# Editing a minibinder against an ankyrin repeat protein

The target is an ankyrin repeat domain-containing protein from Bacillales: MQIDLVARIGTKDEFYNLFRDGDEKKLFEGLPLIFYAAANTNPEVRYEICNFLLDRNVDVKALNKENQSILHIILGQAEQDVRKLTDLCKRLIDKGADINVIDRRKTVALKSILAMKYTDAELAPLYDLWFSQPYVELNIRDKWGLTPIEFAKKFPYRDDVVKRMMTNV

The starting binder has 66 residues: NILLAAIEFALQRFSDPDVRRALEQLRRALQSSSENSEDEQEIFEDFQEIVRDFMGPEMFAEELQR

Modelled complex:
């Protein structure tokens, strides 16, 4: 089994058994290995492998064929530990990941945060991280004609983040 | 067509005008499709996105009342 597939669907032990120094710098269909780890559906494996690869100074700014950033991929996963997610996102942003990349559906990664099945209180650390950035793109309409604010307003449990977004327009 | 039936089922469940408009756009795109597999795959991915984003919030909001 190839290392890129093991990063995406494998266990921690399977990954470390196969991983060799330099694999973190290789490209697999144009993407570095951390992009495959970011797509692992098991959050503990995802965070462990992503953080391991970040310790090795890898490229976090690549875009996939759907024009998604690594933040789109990580934030699109259903199961999250918000504290570990926030820490990982901060590391990615510090290494140059752009929170404002617009994918082929005309969406920014923020939309994935707004769609998460966690309360505004639970997501507050992630909101703090996002809105501490110099610029947050709030004006792009997605494929369905909705800005991030308009999208968030569809949900009754998003009043806090809507208020926060409105003070940053 | 299984995807068409799924879209029509979703239209029976959603009342939000923007969600319904998105689903109706997908239905129209699918009905005008000439069986181009790339077009149908894109419609399917769009449909999955809508269902993921909007079907789950009603269930999640109900869980918060426990």
């Amino acid at each position: 089994m190839q290392i890129d597939l093991v990063a995406r669907i494998g266990t921690k032990d399977e990954f470390y058994n196969l991983f060799r120094d330099g694999d973190e710098k290789k490209l697999f269909e144009g993407l570095p290995l951390i992009f495959y780890a970011a797509a692992n559906t098991n959050p503990e494996v995802r965070y462990e492998i992503c953080n391991f690869l970040l310790d090795r100074n890898v490229d976090v700014k690549a875009l996939n064929k759907e024009n998604q950033s690594i933040l789109h991929i990580i934030l699109g996963q259903a199961e999250q530990d918000v504290r570990k997610l926030t820490d990982l996102c901060k590391r990615l942003i510090d290494k140059g990941a752009d929170i404002n990349v617009i994918d082929r559906r005309k969406t920014v990664a923020l939309k994935s945060i707004l769609a998460m099945k966690y309360t505004d209180a639970e997501l507050a650390p992630l909101y703090d991280l996002w809105f501490s950035q110099p610029y947050v793109e709030l004006n792009i309409r997605d494929k369905w004609g909705l800005t991030p604010i308009e999208f968030a307003k569809k949900f009754p449990y998003r009043d806090d983040v809507v208020k926060r977004m409105m003070t940053n327009v | 067509n299984i995807l068409l039936a799924a879209i029509e089922f979703a239209l029976q469940r959603f009342s939000d005008p923007d969600v319904r408009r998105a689903l109706e756009q997908l239905r129209r795109a699918l009905q005008s499709s000439s069986e181009n597999s790339e077009d149908e795959q894109e419609i399917f991915e769009d449909f999955q996105e809508i269902v993921r984003d909007f079907m789950g919030p009603e269930m999640f909001a109900e869980e918060l009342q426990r």

The target site combines aromatic side chains (W144, F151, F155, Y157) with many basic ones (R104, R105, K111, K117, K143, K154). The binder meets it mainly through helix 3, with help from helix 2 and the preceding loop. All structures and changes in binding described here come from computation, not measurement.

Each step edits the working design, the best binder so far, and is judged against it.

## 1. Positions 25 and 26

Problem: In binder helix 2, Q25 grazes target W144 and L26 packs against it. What do Q25→A and L26→K do together?

Solution: The modelled interaction gets weaker, and both edits are dropped. Neither new residue holds a target contact, and binder A22 also leaves W144. Losing nonpolar cover over the tryptophan is a likely cause, though the edits cannot be judged separately.

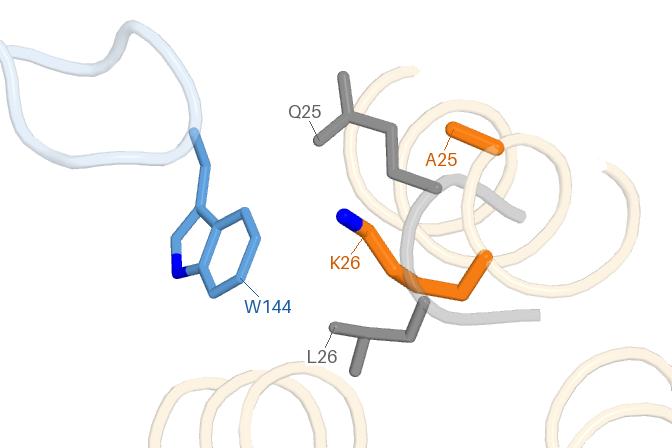
Q25→A and L26→K beside target W144, with old side chains gray, new ones orange and target residues blue. The close-ups each come from a single predicted structure, whose polar contacts are dashed; the text follows the consensus of the predictions, so the two can differ.

## 2. Positions 49 and 57

Problem: In binder helix 3, E49 forms salt bridges with target R105 and K111, while P57 rests on target F155 and Y157. How does the pair E49→Y and P57→N fare?

Solution: It is superior by the score, and both edits enter the working design. Y49 hydrogen-bonds to target Q68 and packs on R105. N57 keeps the F155 contact and hydrogen-bonds to target K117 and Y157. The new bonds may help, as may removing a proline from a helix, but neither edit can claim the gain alone.

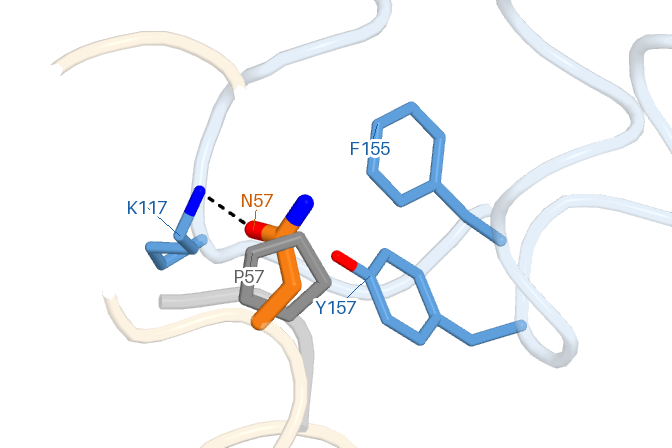
P57→N near target K117, F155 and Y157.

## 3. Position 16

Problem: The binder's loop residue D16 lies against target K154 and forms a salt bridge with it. What follows from D16→H?

Solution: The modelled interaction gets much weaker, so D16 stays. H16 still touches K154, but the salt bridge is gone. Histidine is usually uncharged, which suggests that the negative charge is what counts here.

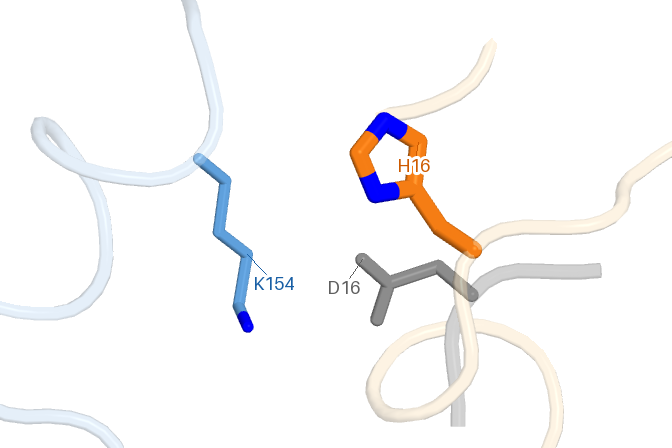
D16→H beside target K154.

## 4. Position 57

Problem: Binder N57 hydrogen-bonds to target K117 and Y157 and packs on F155. What happens with N57→F?

Solution: The score is about level, and N57 is retained. F57 lies against target F155, P156 and Y157. Nonpolar contact seems to compensate for the lost hydrogen bonds.

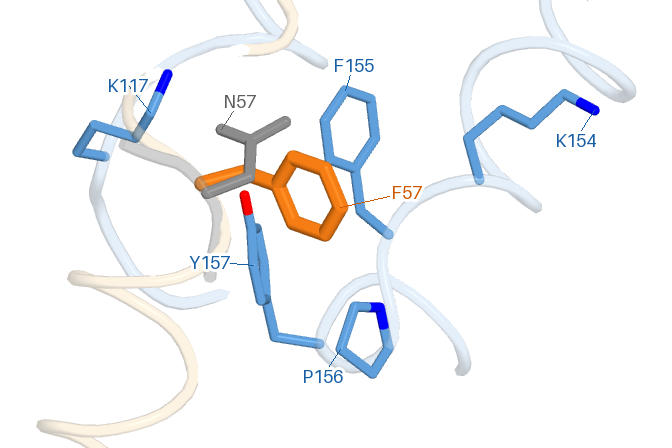
N57→F among target K117, F155, P156 and Y157.

## 5. Position 58

Problem: E58, in binder helix 3, has no lasting contact with the target. Does E58→F matter?

Solution: The modelled interaction gets stronger, and F58 joins the working design. Its ring packs on target F155, while binder F54 trades F155 for target L146 and binder N57 gains a hydrogen bond to the backbone of target A115. Placing an aromatic ring against another probably explains the gain.

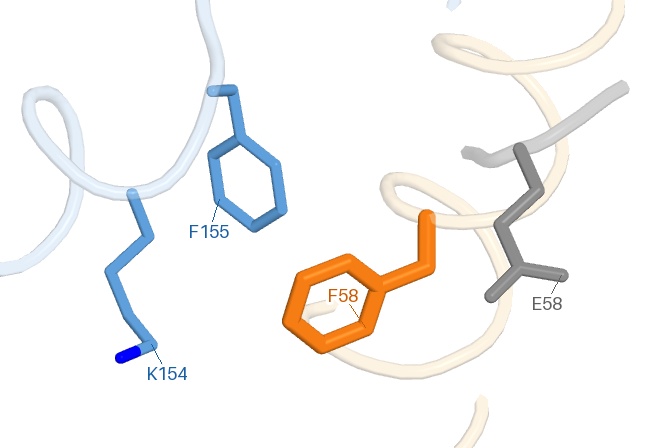
E58→F near target K154 and F155.

## 6. Position 54

Problem: Binder F54 sits among target W144, L146, F151 and K154. What does adding a hydroxyl with F54→Y do?

Solution: Predicted binding hardly changes, so F54 remains. Y54 keeps only L146 and F151, while binder L64 regains a contact with target T119. Either ring appears acceptable, and the hydroxyl finds no target partner.

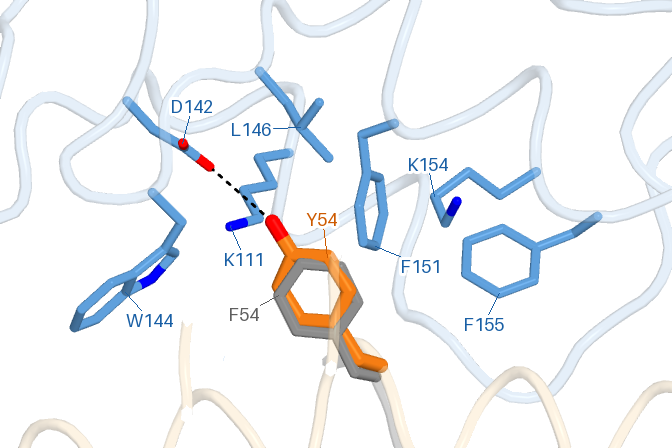
F54→Y with target W144, L146, F151 and K154 around it.

## 7. Position 34

Problem: S34 lies in a binder loop and makes no regular contact with the target. What is the effect of S34→G?

Solution: The two designs score about alike, and S34 is kept. G34 has no steady contact either, so the position is probably too remote to matter.

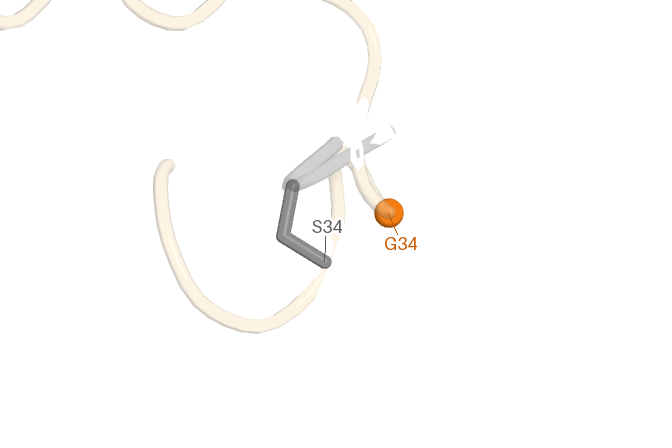
S34→G, with no target residue near enough to draw.

## 8. Position 58

Problem: Binder F58 packs on target F155. How does the smaller, branched side chain of F58→V compare?

Solution: It is far inferior by the score and is discarded. V58 holds no target contact, and binder D46 and D53 lose packing on target R105 and K111, respectively. Valine is probably too short to reach F155, and it also favors helices less.

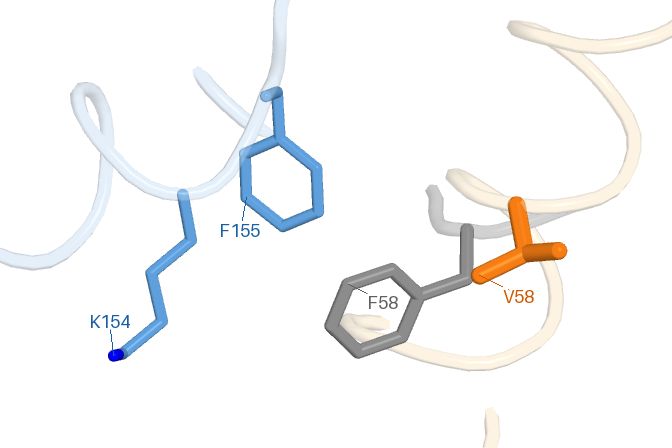
F58→V near target K154 and F155.

## 9. Positions 45 and 58

Problem: E45, in binder helix 3, forms a salt bridge with target R104 but lies near the like charge of target E66. Binder F58 rests on target F155. What comes of E45→M with F58→L?

Solution: The modelled interaction weakens sharply, and neither edit is kept. M45 only brushes target R105, L58 has no stable contact, and binder E42 and D46 lose contacts with R104. The missing ring at 58 would fit step 8, but the lost charge at 45 may contribute.

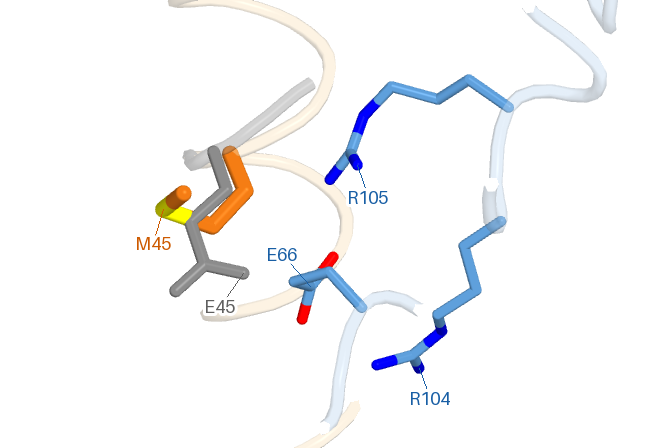
E45→M near target E66, R104 and R105.

## 10. Positions 42 and 50

Problem: In binder helix 3, E42 packs and forms a salt bridge with target R104, and I50 lies on target W144. What do E42→D and I50→R bring?

Solution: The pair is far inferior by the score and is rejected. The complex can no longer be modelled with confidence, so the new contacts are unknown. An arginine replacing a nonpolar contact in so basic a site is a plausible culprit, but the shorter acid cannot be cleared.

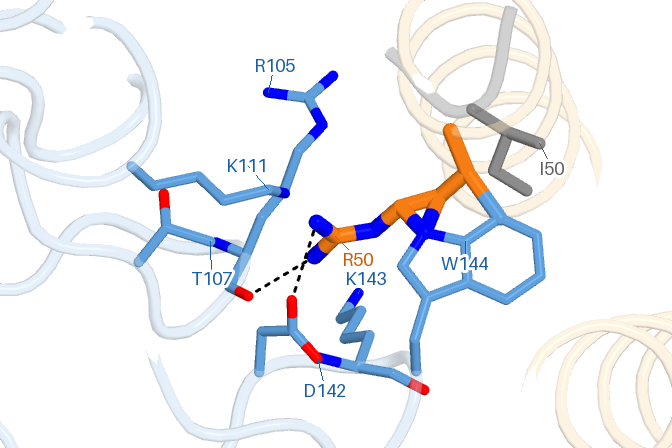
I50→R near target R105, K111, K143 and W144.

## 11. Position 45

Problem: Binder E45 pairs with target R104 and sits close to target E66. What if E45→D shortens it?

Solution: The modelled interaction is essentially unchanged, and E45 stays. D45 loses the salt bridge and remains near E66, so that bridge appears to contribute little.

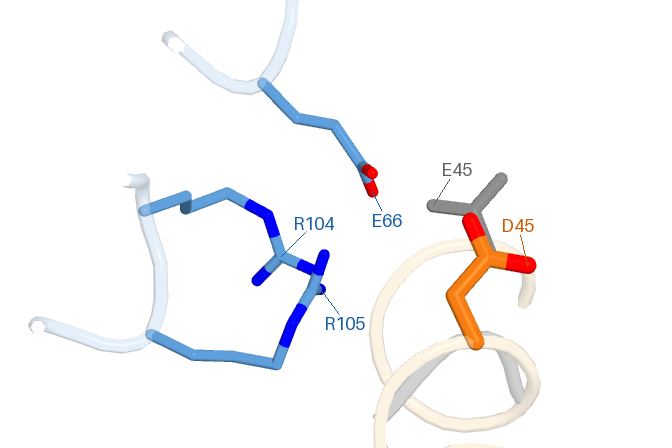
E45→D near target E66, R104 and R105.

## 12. Position 58

Problem: Binder F58 lies against target F155. How does F58→A, with its small, helix-friendly side chain, perform?

Solution: The modelled interaction is much weaker, so F58 is retained. A58 scarcely reaches F155. Since alanine suits helices, lost ring packing explains the results at this position better than helix preference does.

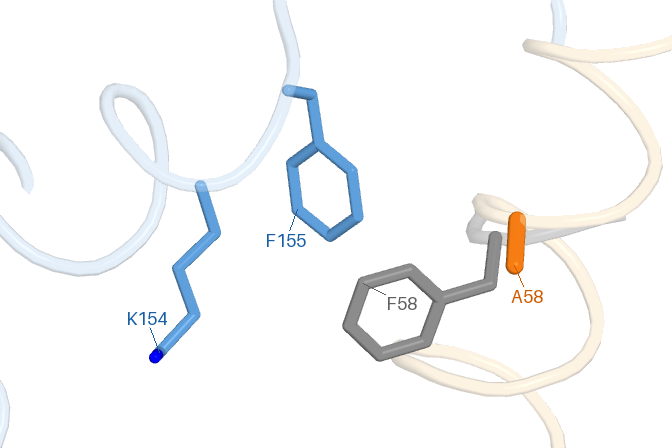
F58→A near target K154 and F155.

## 13. Position 53

Problem: D53, in binder helix 3, packs on target K111, A115 and F151 and forms a salt bridge with K111. What does the longer acid of D53→E do?

Solution: The design is inferior by the score, and D53 stays. E53 loses the salt bridge and only skims those residues and target F155. Binder Y49 also loses its bond to target Q68. The charge is the same, so the extra length probably spoils a close fit.

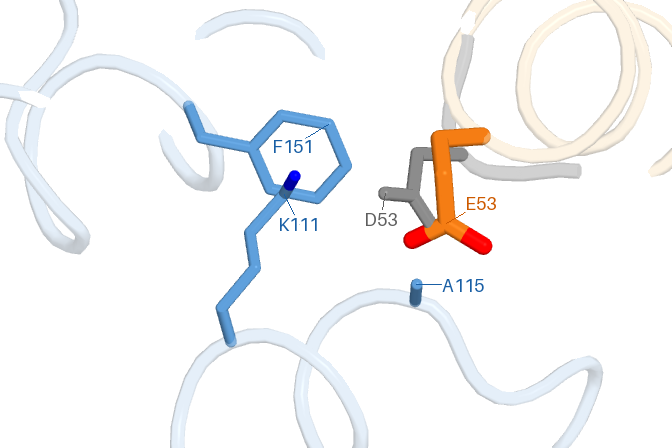
D53→E beside target K111, A115 and F151.

## 14. Positions 52 and 64

Problem: In binder helix 3, R52 makes a backbone hydrogen bond with target K117, and L64 packs on target Y157. What results from R52→Q with L64→D?

Solution: The modelled interaction gets far weaker, and both edits are set aside. Q52 bonds to the backbone of target G76, D64 makes no lasting contact, and binder F58 comes off target F155. Lost packing on the two aromatic rings may be responsible, though neither edit is tested alone.

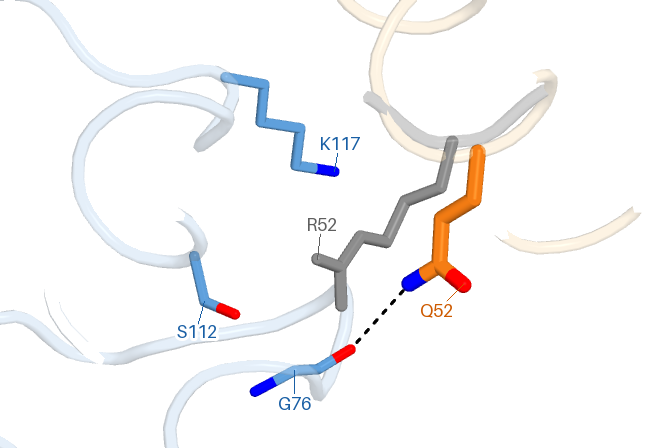
R52→Q near target G76, S112 and K117.

## 15. Position 18

Problem: D18, in binder helix 2, packs on target L146 and K154 and forms a salt bridge with K154. How does the similarly shaped amide of D18→N fare?

Solution: It is inferior by the score, so D18 remains. N18 keeps the packing, but an ordinary hydrogen bond replaces the salt bridge. As in step 3, K154 seems to prefer a charged partner.

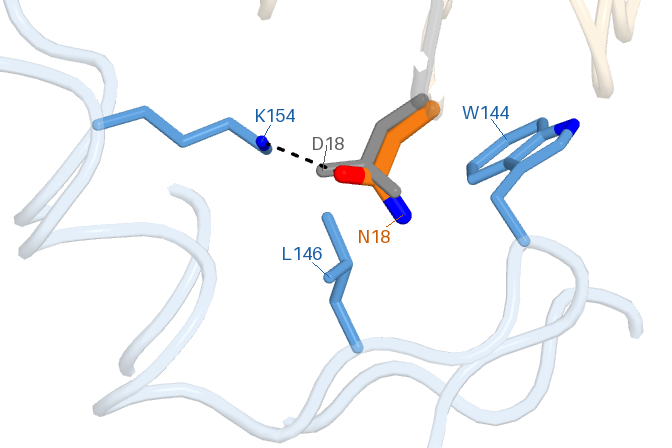
D18→N near target W144, L146 and K154.

## 16. Positions 57 and 60

Problem: Binder N57 hydrogen-bonds to target A115 and Y157 and also packs on K117 and F155. Binder F60 lies on target K117, Y118 and Y157. What do N57→A and F60→W do together?

Solution: The score barely moves, and the working design is unchanged. A57 keeps the F155 packing and a backbone bond to Y157, while W60 extends to target T119. Binder D53 loses its salt bridge with target K111. Gains and losses may cancel, but the pair does not reveal each edit's share.

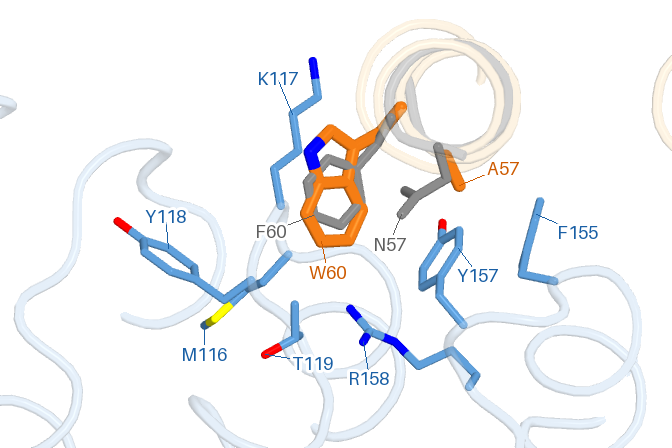
N57→A and F60→W near target K117, Y118, T119, F155 and Y157.

## What this target wants

The best design carries E49→Y, P57→N and E58→F. It is far superior to the start by the score, and its interface is predicted with confidence.

Its sequence is: NILLAAIEFALQRFSDPDVRRALEQLRRALQSSSENSEDEQEIFEDFQYIVRDFMGNFMFAEELQR

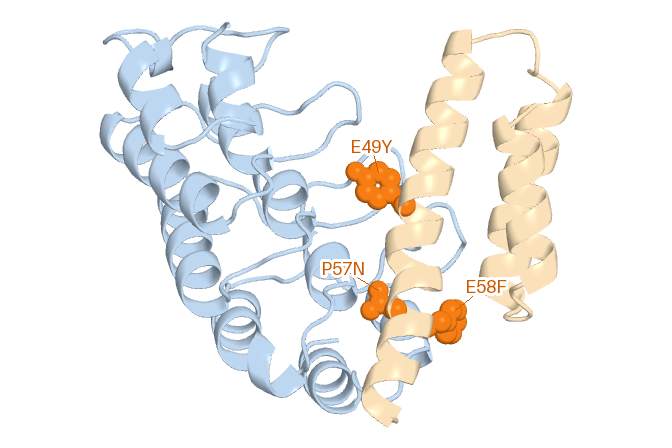
The final complex, with the target pale blue, the binder pale orange and side chains that differ from the start as orange spheres.

The predictions favor nonpolar cover for the target's aromatic residues. The clearest case is phenylalanine at binder position 58 against target F155, where glutamate, valine and alanine all do worse. Binder L26 and I50 cover target W144, F54 lies on L146 and F151, and F60 and L64 meet Y157. Charged replacements at 26, 50 or 64 look worth avoiding, though each is seen only alongside another edit.

They also favor well-placed acids: binder D16 and D18 at target K154, and the short D53 at target K111. Removing the charge at 16 or 18, or lengthening 53, weakens predicted binding. Binder E42 and D46 add salt bridges around target R104, R105 and K143.

Binder Y49 and N57 are favored as a pair, although 57 also accepts phenylalanine. Tyrosine at 54, aspartate at 45 and glycine at 34 make little predicted difference.